Nanobody variants against a Micromonospora flavin reductase

The target, flavin reductase from Micromonospora: MISHQLGQPPDGPTPDRPRPYPLHATPHTPLRPMWCCRACGRPWPCPMARLLLKTEYEDNQIGLAIYLCGLFYEATRDLYRLNPDDAPAPADMFARFVAWGPHRRPIIRG

The starting nanobody, numbered sequentially along its chain: QVQLQESGGGLVQPGGSLRLSCAASGFTVRSVGMSWVRQAPGEGREWVSSIFPRDGSTVYADSVKGRFTIARDNVKNTLYLLMDSLKSDDTAVYYCAKLGKLGDGTYRIQYWGQGTQVTVSS

Modelled complex:
């Protein structure tokens, strides 16, 4: 049986690990106000969430940018409220929430 | 080794009260962020409340504000959720969760317990 050690990555559960999910898979959406992933517990957006968002907005990069900027604002507000003395810097929050997502459509020359 | 053991769940009528406990070992509850998270049948996990290190500041989901109280006992190394004025919508498995905070202020859930069932029905 896999056990979580102190300092171990989240893929190694402890003996008191989370119970199995319900019949439906838990979505990779944010657990506010900590902004951890509901499914995997990693900081949201987790790798799966990023993939799903890029797929959903494949043809709507402006829409993705607007959506992620809104989440960036909400997450920054939430994390500041939780710990004003040690809240993440805005640049780090932008990198986390926005910078990985929207891109101009690749130039296709063939 | 980190362990979290929830207890105190049960069947209660609307308007009733319960106290959930989470006995922790392998770390000191005062030194980290701790949360209660719940999951109703067929739903995703919903954050309920958190308590943070040092000053013990607390935050609550709007759905439970004024009805639930998160507390910790640093001597017993135990986290509590005092639930009053319970409603049918509060029916769920309640999990105690240990938060990890990265150096940049980012949170993650490192561990959770097995959960304790709370059922509110008339």
């Amino acid at each position: 049986m896999i056990s979580h050690q102190l300092g171990q990555p989240p893929d190694g559960p402890t003996p008191d690990r989370p119970r199995p999910y319900p019949l439906h898979a838990t979505p990779h959406t944010p657990l506010r106000p900590m902004w951890c992933c509901r499914a995997c517990g990693r900081p949201w957006p987790c790798p799966m969430a990023r993939l799903l968002l890029k797929t959903e907005y494949e043809d709507n990069q402006i829409g993705l940018a607007i959506y992620l900027c809104g989440l960036f604002y909400e997450a920054t507000r939430d994390l500041y409220r939780l710990n004003p003395d040690d809240a993440p810097a805005p640049a780090d929050m932008f990198a986390r929430f926005v910078a990985w997502g929207p891109h101009r459509r690749p130039i296709i020359r063939g | 080794q980190v362990q979290l053991q929830e207890s105190g769940g049960g069947l209660v009528q609307p308007g009733g009260s319960l106290r959930l406990s989470c006995a922790a070992s392998g770390f000191t509850v005062r030194s980290v962020g701790m949360s209660w998270v719940r999951q109703a049948p067929g739903e995703g996990r919903e954050w309920v409340s958190s308590i943070f290190p040092r000053d013990g500041s607390t935050v609550y989901a709007d759905s439970v504000k004024g009805r639930f109280t998160i507390a910790r006992d640093n001597v017993k190394n135990t986290l509590y959720l005092l639930m009053d004025s319970l409603k049918s919508d509060d029916t769920a498995v309640y999990y105690c969760a240990k938060l990890g905070k990265l150096g940049d202020g980012t949170y993650r859930i490192q561990y959770w317990g097995q959960g304790t069932q709370v059922t509110v029905s008339s």

All structures and binding effects described here were computed, and experiments might show something different.

Under Asp104Leu, the first trial, predicted affinity for the target held steady. The aspartate, in the binder's CDR3, had only grazed the target's Pro88, and leucine brushed Asp86, Ala87 and Pro88 just as lightly. As the pose shifted, binder Leu102 reached target Pro43 and binder Tyr107 hydrogen-bonded to target Asn83, while binder Arg45 left target Tyr21. The starting design remained the baseline.

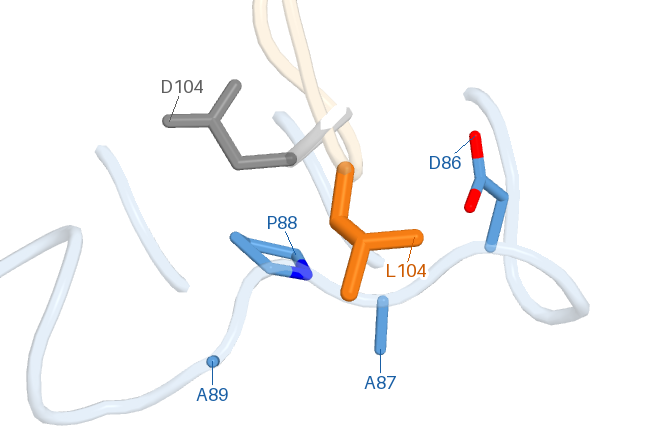
Asp104Leu, with the old side chain in gray, the new one in orange, and target residues Asp86, Ala87, Pro88 and Ala89 in blue. The close-ups each come from a single predicted structure, whose polar contacts are dashed; a bond that most other predictions lack is treated as absent in the text.

As for Ile109Gln with Tyr111Asn, the binder ended up with weaker predicted binding. In CDR3, Ile109 had packed against the target's Cys36 and made a backbone hydrogen bond to its Gly41, while Tyr111 had rested on its His4. The variant could not be placed reliably. Trading nonpolar surface for polar amides plausibly cost packing, but neither mutation could be blamed alone.

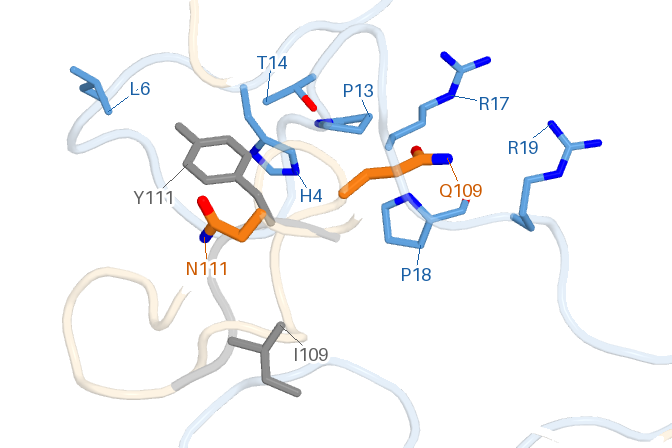
Ile109Gln and Tyr111Asn laid onto the earlier pose, with target residues including His4, Leu6 and Pro13.

The Pro53Ala change seemed to hurt in the predictions. This CDR2 proline had no consistent contact with the target, and the variant had no dependable pose, so contacts did not explain the loss. Proline may have helped hold the loop in shape.

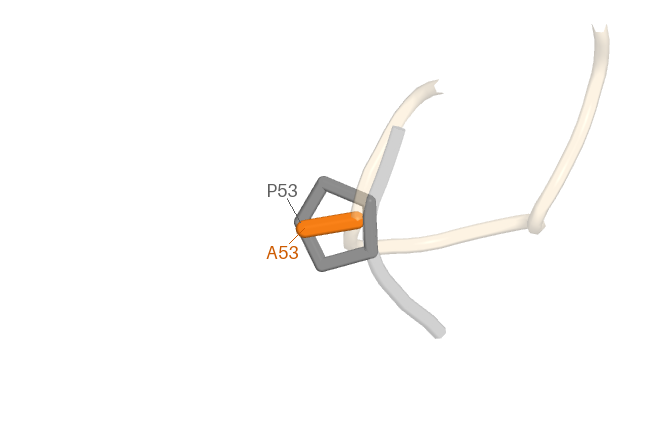
Pro53Ala laid onto the earlier pose, with no target residue near enough to draw.

When Ser35Tyr was made, the binder was predicted to bind worse. The small CDR1 serine had just reached the target's Met34. There may have been no room for a ring, though the variant's placement was too uncertain to tell.

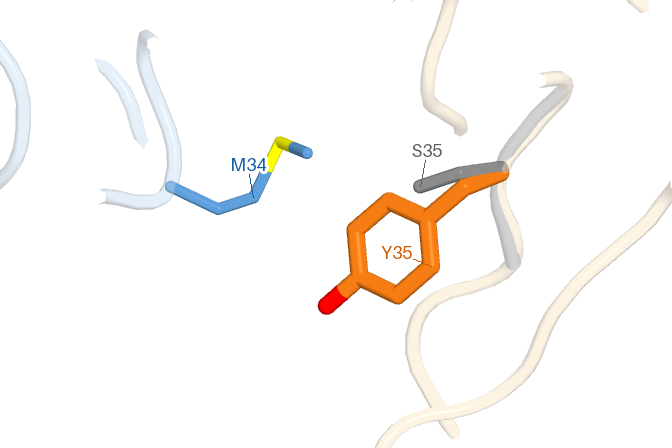
Ser35Tyr laid onto the earlier pose, beside target Met34.

The Gly33Met variant gained predicted affinity and became the baseline. Glycine had offered the target no lasting contact from this CDR1 position, whereas methionine lay against Leu82 on a target helix, a hydrophobic pairing that probably helped. The pose also moved: binder Phe52 met target Asn83, binder Arg108 met target Arg42, and binder Arg45 left target Tyr21. The binder's Asp104 came near the like-charged Asp92 of the target.

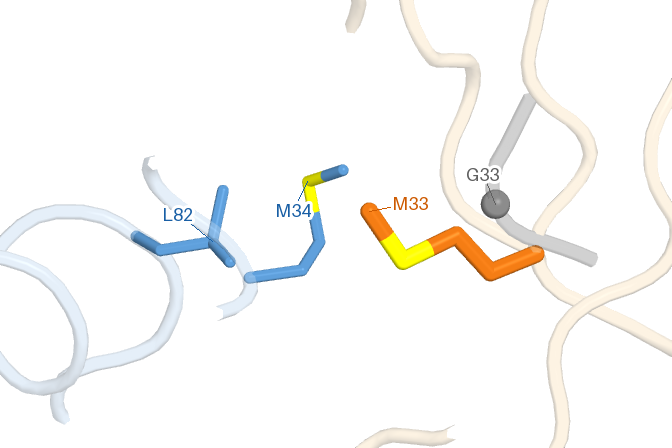
Gly33Met with target Met34 and Leu82.

Under Thr106Val, computed affinity went up, and the mutation joined Gly33Met in the baseline. Both side chains at this CDR3 position packed against the target's Pro43. Valine keeps threonine's branched shape but replaces its hydroxyl with a methyl, which likely suited the nonpolar proline ring. In the adjusted pose, binder Leu102 also settled on Pro43 and binder Lys101 on target Asp86, while binder Asp104 exchanged one acidic target neighbour, Asp92, for another, Asp86.

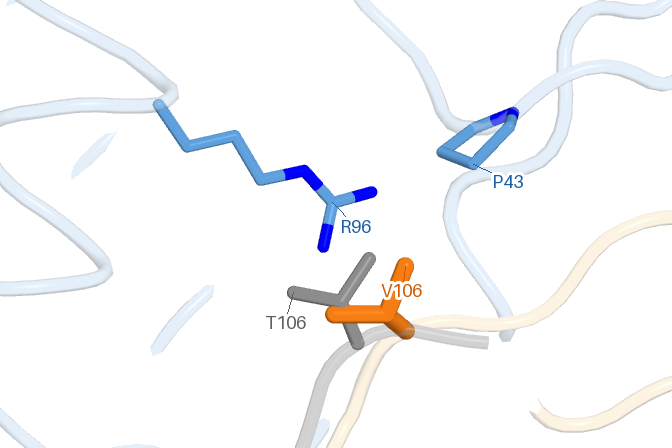
Thr106Val with target Pro43 and Arg96.

As for Phe52Tyr, the binder ended up binding worse in the model. The CDR2 phenylalanine had lain against the target's Leu82 and Asn83. Tyrosine kept both contacts in a shifted pose and added a hydrogen bond to the Leu82 backbone, so the contacts gave no clear reason for the decline. Perhaps the hydroxyl cost more to accommodate than its bond returned.

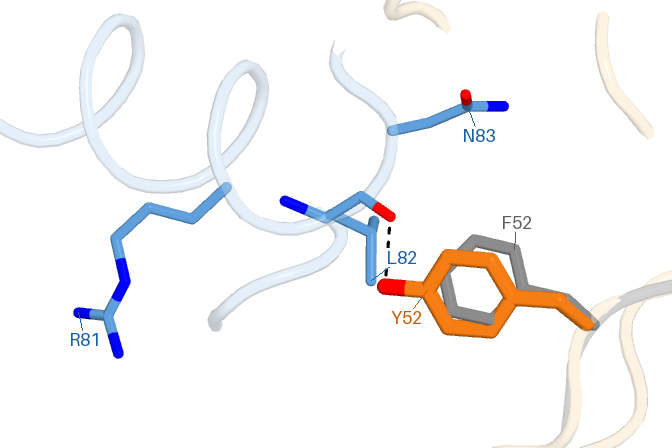
Phe52Tyr with target Arg81, Leu82 and Asn83.

The combined Phe52Gln and Val106Tyr change seemed to hurt predicted binding. Glutamine hydrogen-bonded to the backbone of target Leu82 but gave up the ring's packing on Leu82 and Asn83. Tyrosine at 106 kept target Pro43 and reached target Arg96 as the pose moved. The lost ring at 52 was a plausible cause, but so was the added bulk at 106.

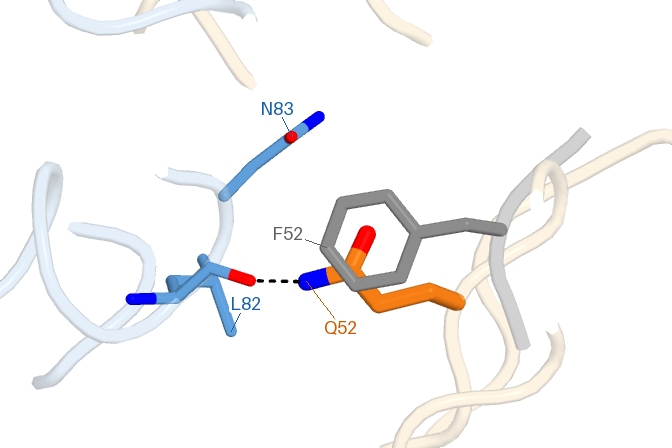
Phe52Gln with target Leu82 and Asn83.

When Ser50Gly was made, the binder was expected to hold the target less well. This CDR2 serine had skimmed the target's Met34, and glycine lost even that. The binder resettled, with its Val59 taking over from Met33 against target Leu82. The serine may have mattered more for supporting the binding surface than for its own faint contact.

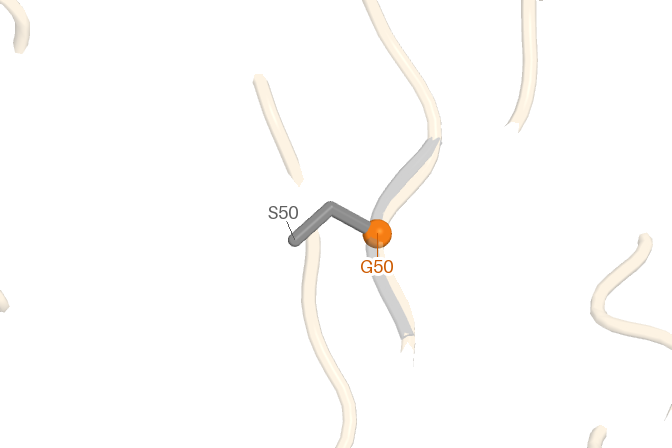
Ser50Gly, with no target residue near enough to draw.

The variant with Val106Asp and Tyr111Leu lost predicted affinity. Aspartate still sat on the target's Pro43, and position 111 had no persistent contact before or after. Binder Met33 came off target Leu82 and binder Leu102 off Pro43, although binder Asp104 gained target Pro88. A charge against the proline ring was the likelier culprit, but the trial did not separate the mutations.

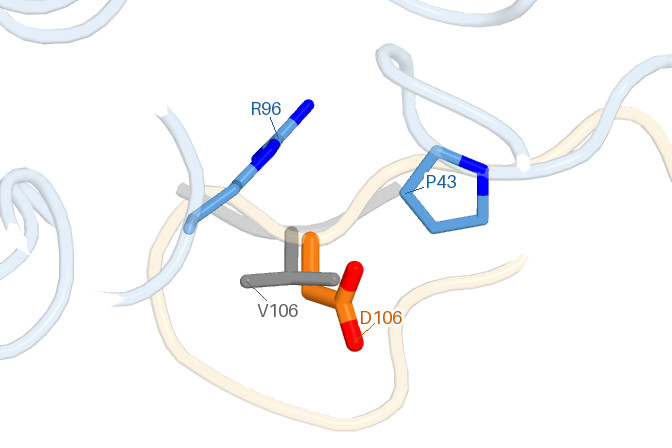
Val106Asp with target Pro43 and Arg96.

Under Asp104Asn, modelled affinity stayed about level, and the baseline was kept. The binder's aspartate had been close to the target's Asp86, and the neutral amide packed against that residue instead. Removing the like charge brought no evident benefit, suggesting that any repulsion had been mild.

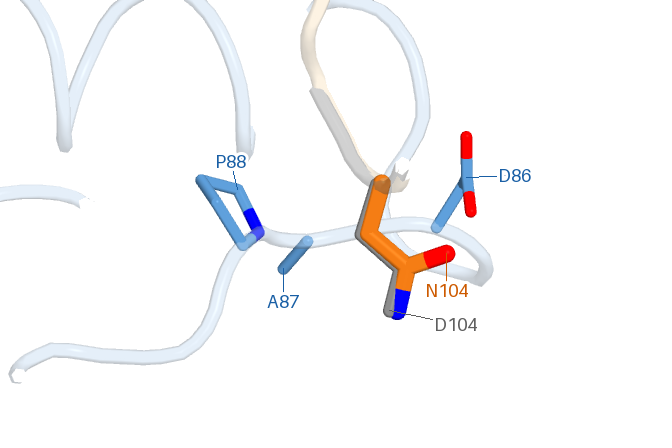
Asp104Asn with target Asp86, Ala87 and Pro88.

As for Ile109Tyr, predicted binding ended up far worse. Isoleucine had fitted against the target's Cys36 and Gly41. Tyrosine kept Cys36 and the backbone hydrogen bond to Gly41, and extended to the target's Leu31 and Met34. However, the pose shifted, binder Lys101 stopped packing on target Asp86, and binder Gly105 lost its backbone hydrogen bond to target Arg96. The larger ring probably pushed the rest of CDR3 out of position.

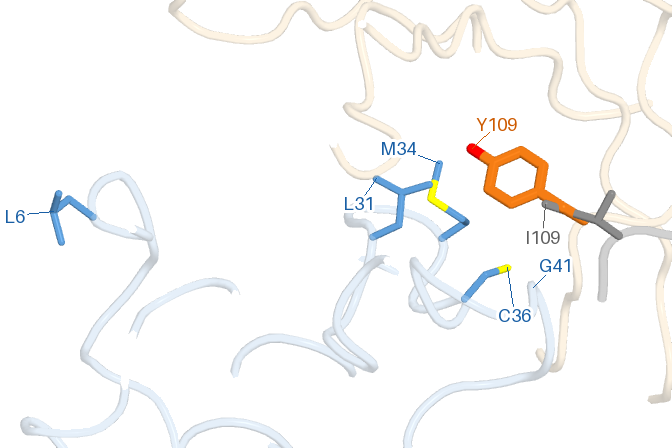
Ile109Tyr with target Leu6, Leu31, Met34, Cys36 and Gly41.

The Tyr107Phe change seemed to hurt badly in the predictions. This CDR3 tyrosine had nestled among the target's Met34, Leu79 and Leu82, and phenylalanine no longer reached Leu82. Binder Met33 also lost Leu82, binder Phe52 lost target Asn83, and binder Asp104 moved away from target Asp86. The hydroxyl had shown no hydrogen bond to the target in the baseline, so its role was uncertain, but it may have helped seat the ring.

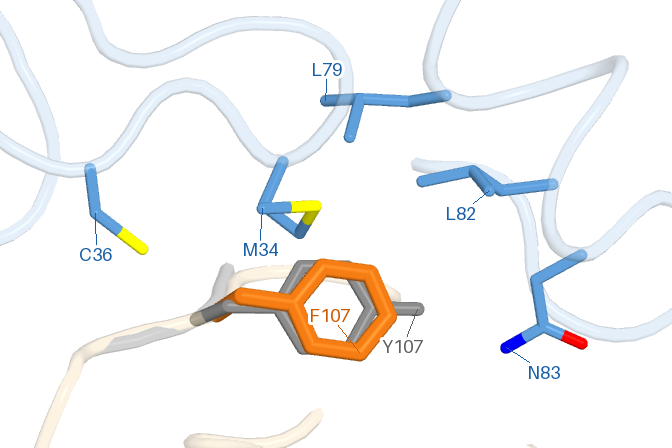
Tyr107Phe with target Met34, Cys36, Leu79, Leu82 and Asn83.

When Tyr107Met was made, the binder was predicted to bind far worse, and no trustworthy pose emerged. Methionine, like phenylalanine, is hydrophobic, so nonpolar character alone was apparently not enough for the target patch of Met34, Leu79 and Leu82.

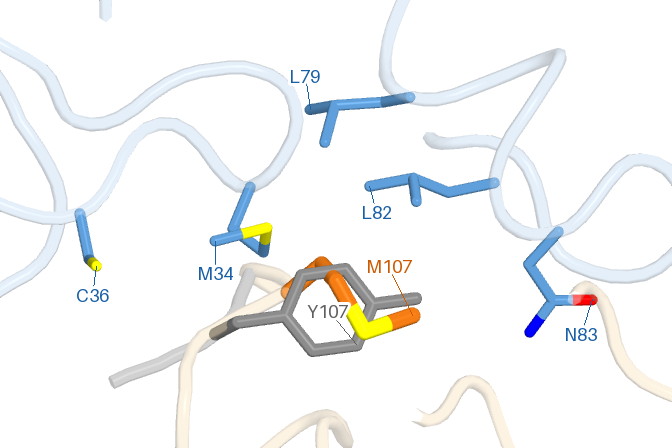
Tyr107Met with target Met34, Cys36, Leu79, Leu82 and Asn83.

The Arg108Tyr variant roughly kept its predicted affinity and was not carried forward. The CDR3 arginine had lain along the target's Arg42, and tyrosine covered both Arg42 and Pro43, while binder Lys101 lost its packing on target Asp86. The positive charge at 108 appeared dispensable.

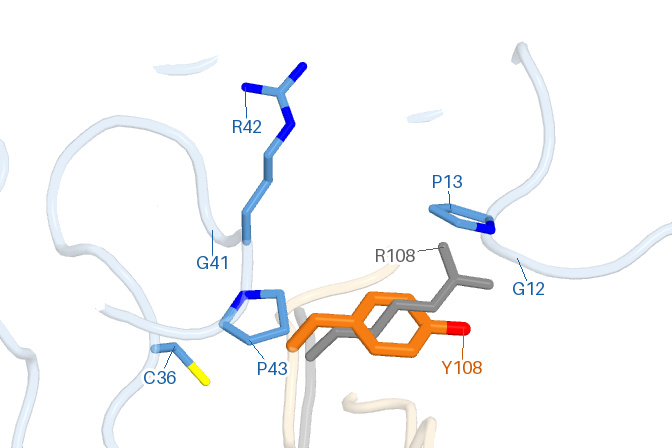
Arg108Tyr with target residues including Gly41, Arg42 and Pro43.

Under Val106Glu, computed affinity went down. Glutamate still packed against the target's Pro43 in a shifted pose, so the difference probably lay in placing a carboxylate against a nonpolar ring. That reading fitted valine's advantage over threonine, as well as the losses in the paired trials that put aspartate or tyrosine here.

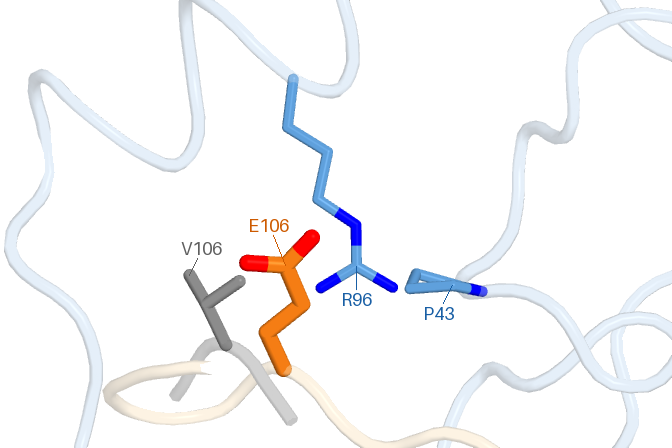
Val106Glu with target Pro43 and Arg96.

As for Phe52His, the binder ended up binding about as well as before in the model, and the baseline stood. Histidine kept the contact with target Asn83 and traded packing on target Leu82 for a hydrogen bond to its backbone. Tyrosine and glutamine had made that bond too, without any gain, so a compact aromatic ring seemed to matter more.

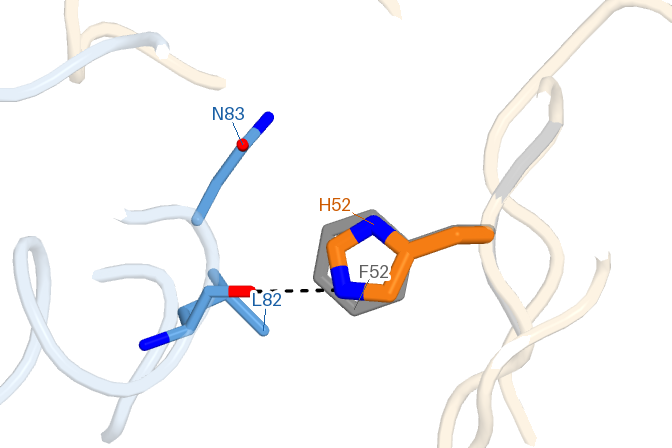
Phe52His with target Leu82 and Asn83.

The combined Leu99Phe and Asp104Pro change seemed to help predicted binding, and both mutations entered the baseline. In CDR3, Leu99 had packed on the target's Met34, and phenylalanine spanned both Met34 and Cys36. Proline removed the charge near target Asp86 and only brushed that residue, Ala87 and Pro88. In the new pose, the backbone of binder Gly105 gained a hydrogen bond to Asp86, while binder Met33 left target Leu82. Fuller packing at 99 or a stiffer loop at 104 could have been responsible. Charge removal alone was unlikely, since leucine and asparagine at 104 had changed little.

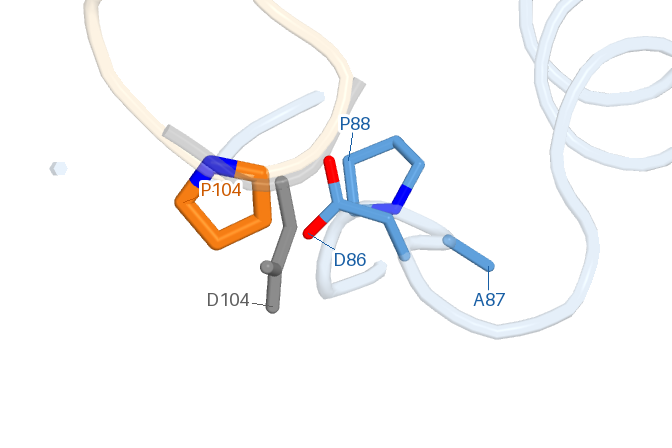
Asp104Pro with target Asp86, Ala87 and Pro88.

The best design overall carried Gly33Met, Leu99Phe, Asp104Pro and Thr106Val. It was predicted to bind far better than the start, and its interface was modelled with confidence.

Its sequence: QVQLQESGGGLVQPGGSLRLSCAASGFTVRSVMMSWVRQAPGEGREWVSSIFPRDGSTVYADSVKGRFTIARDNVKNTLYLLMDSLKSDDTAVYYCAKFGKLGPGVYRIQYWGQGTQVTVSS

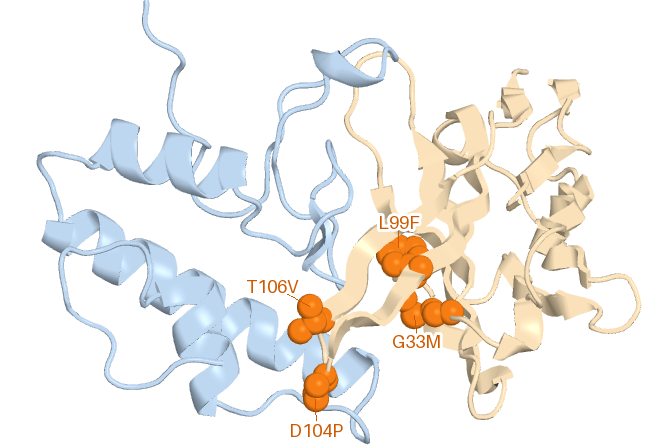
The whole final complex, with the target in pale blue, the binder in pale orange, and the side chains of Gly33Met, Leu99Phe, Asp104Pro and Thr106Val as orange spheres.

The predictions favored a CDR3 that fitted closely onto the target's nonpolar surfaces. That meant tyrosine at 107 against Met34, Leu79 and Leu82, isoleucine at 109 against Cys36 and Gly41, and a small hydrophobic residue, valine, at 106 against Pro43. Phenylalanine at 99 and proline at 104 were favored as a pair. Outside CDR3, position 52 did best with phenylalanine or histidine beside target Leu82 and Asn83, and methionine beat glycine at 33, although its contact did not persist in the best design.

Several unvaried binder residues completed the modelled interface. In the framework, Trp47 covered target Leu31, Pro33 and Met34, and Arg45 hydrogen-bonded to target Arg38. In CDR3, Lys101 formed a salt bridge with target Asp86, Leu102 rested on target Pro43, and the Gly105 backbone bonded to target Asp86 and Arg96.

Binder positions 104 and 108 tolerated the substitutions tried. The predictions argued most strongly against replacing Tyr107 or putting a bulky ring at 109, and also against an acid at 106, tyrosine at 35 or 52, and the loss of Ser50 or Pro53. They favored side chains that preserved the fit of the whole binding surface over ones that merely added a contact.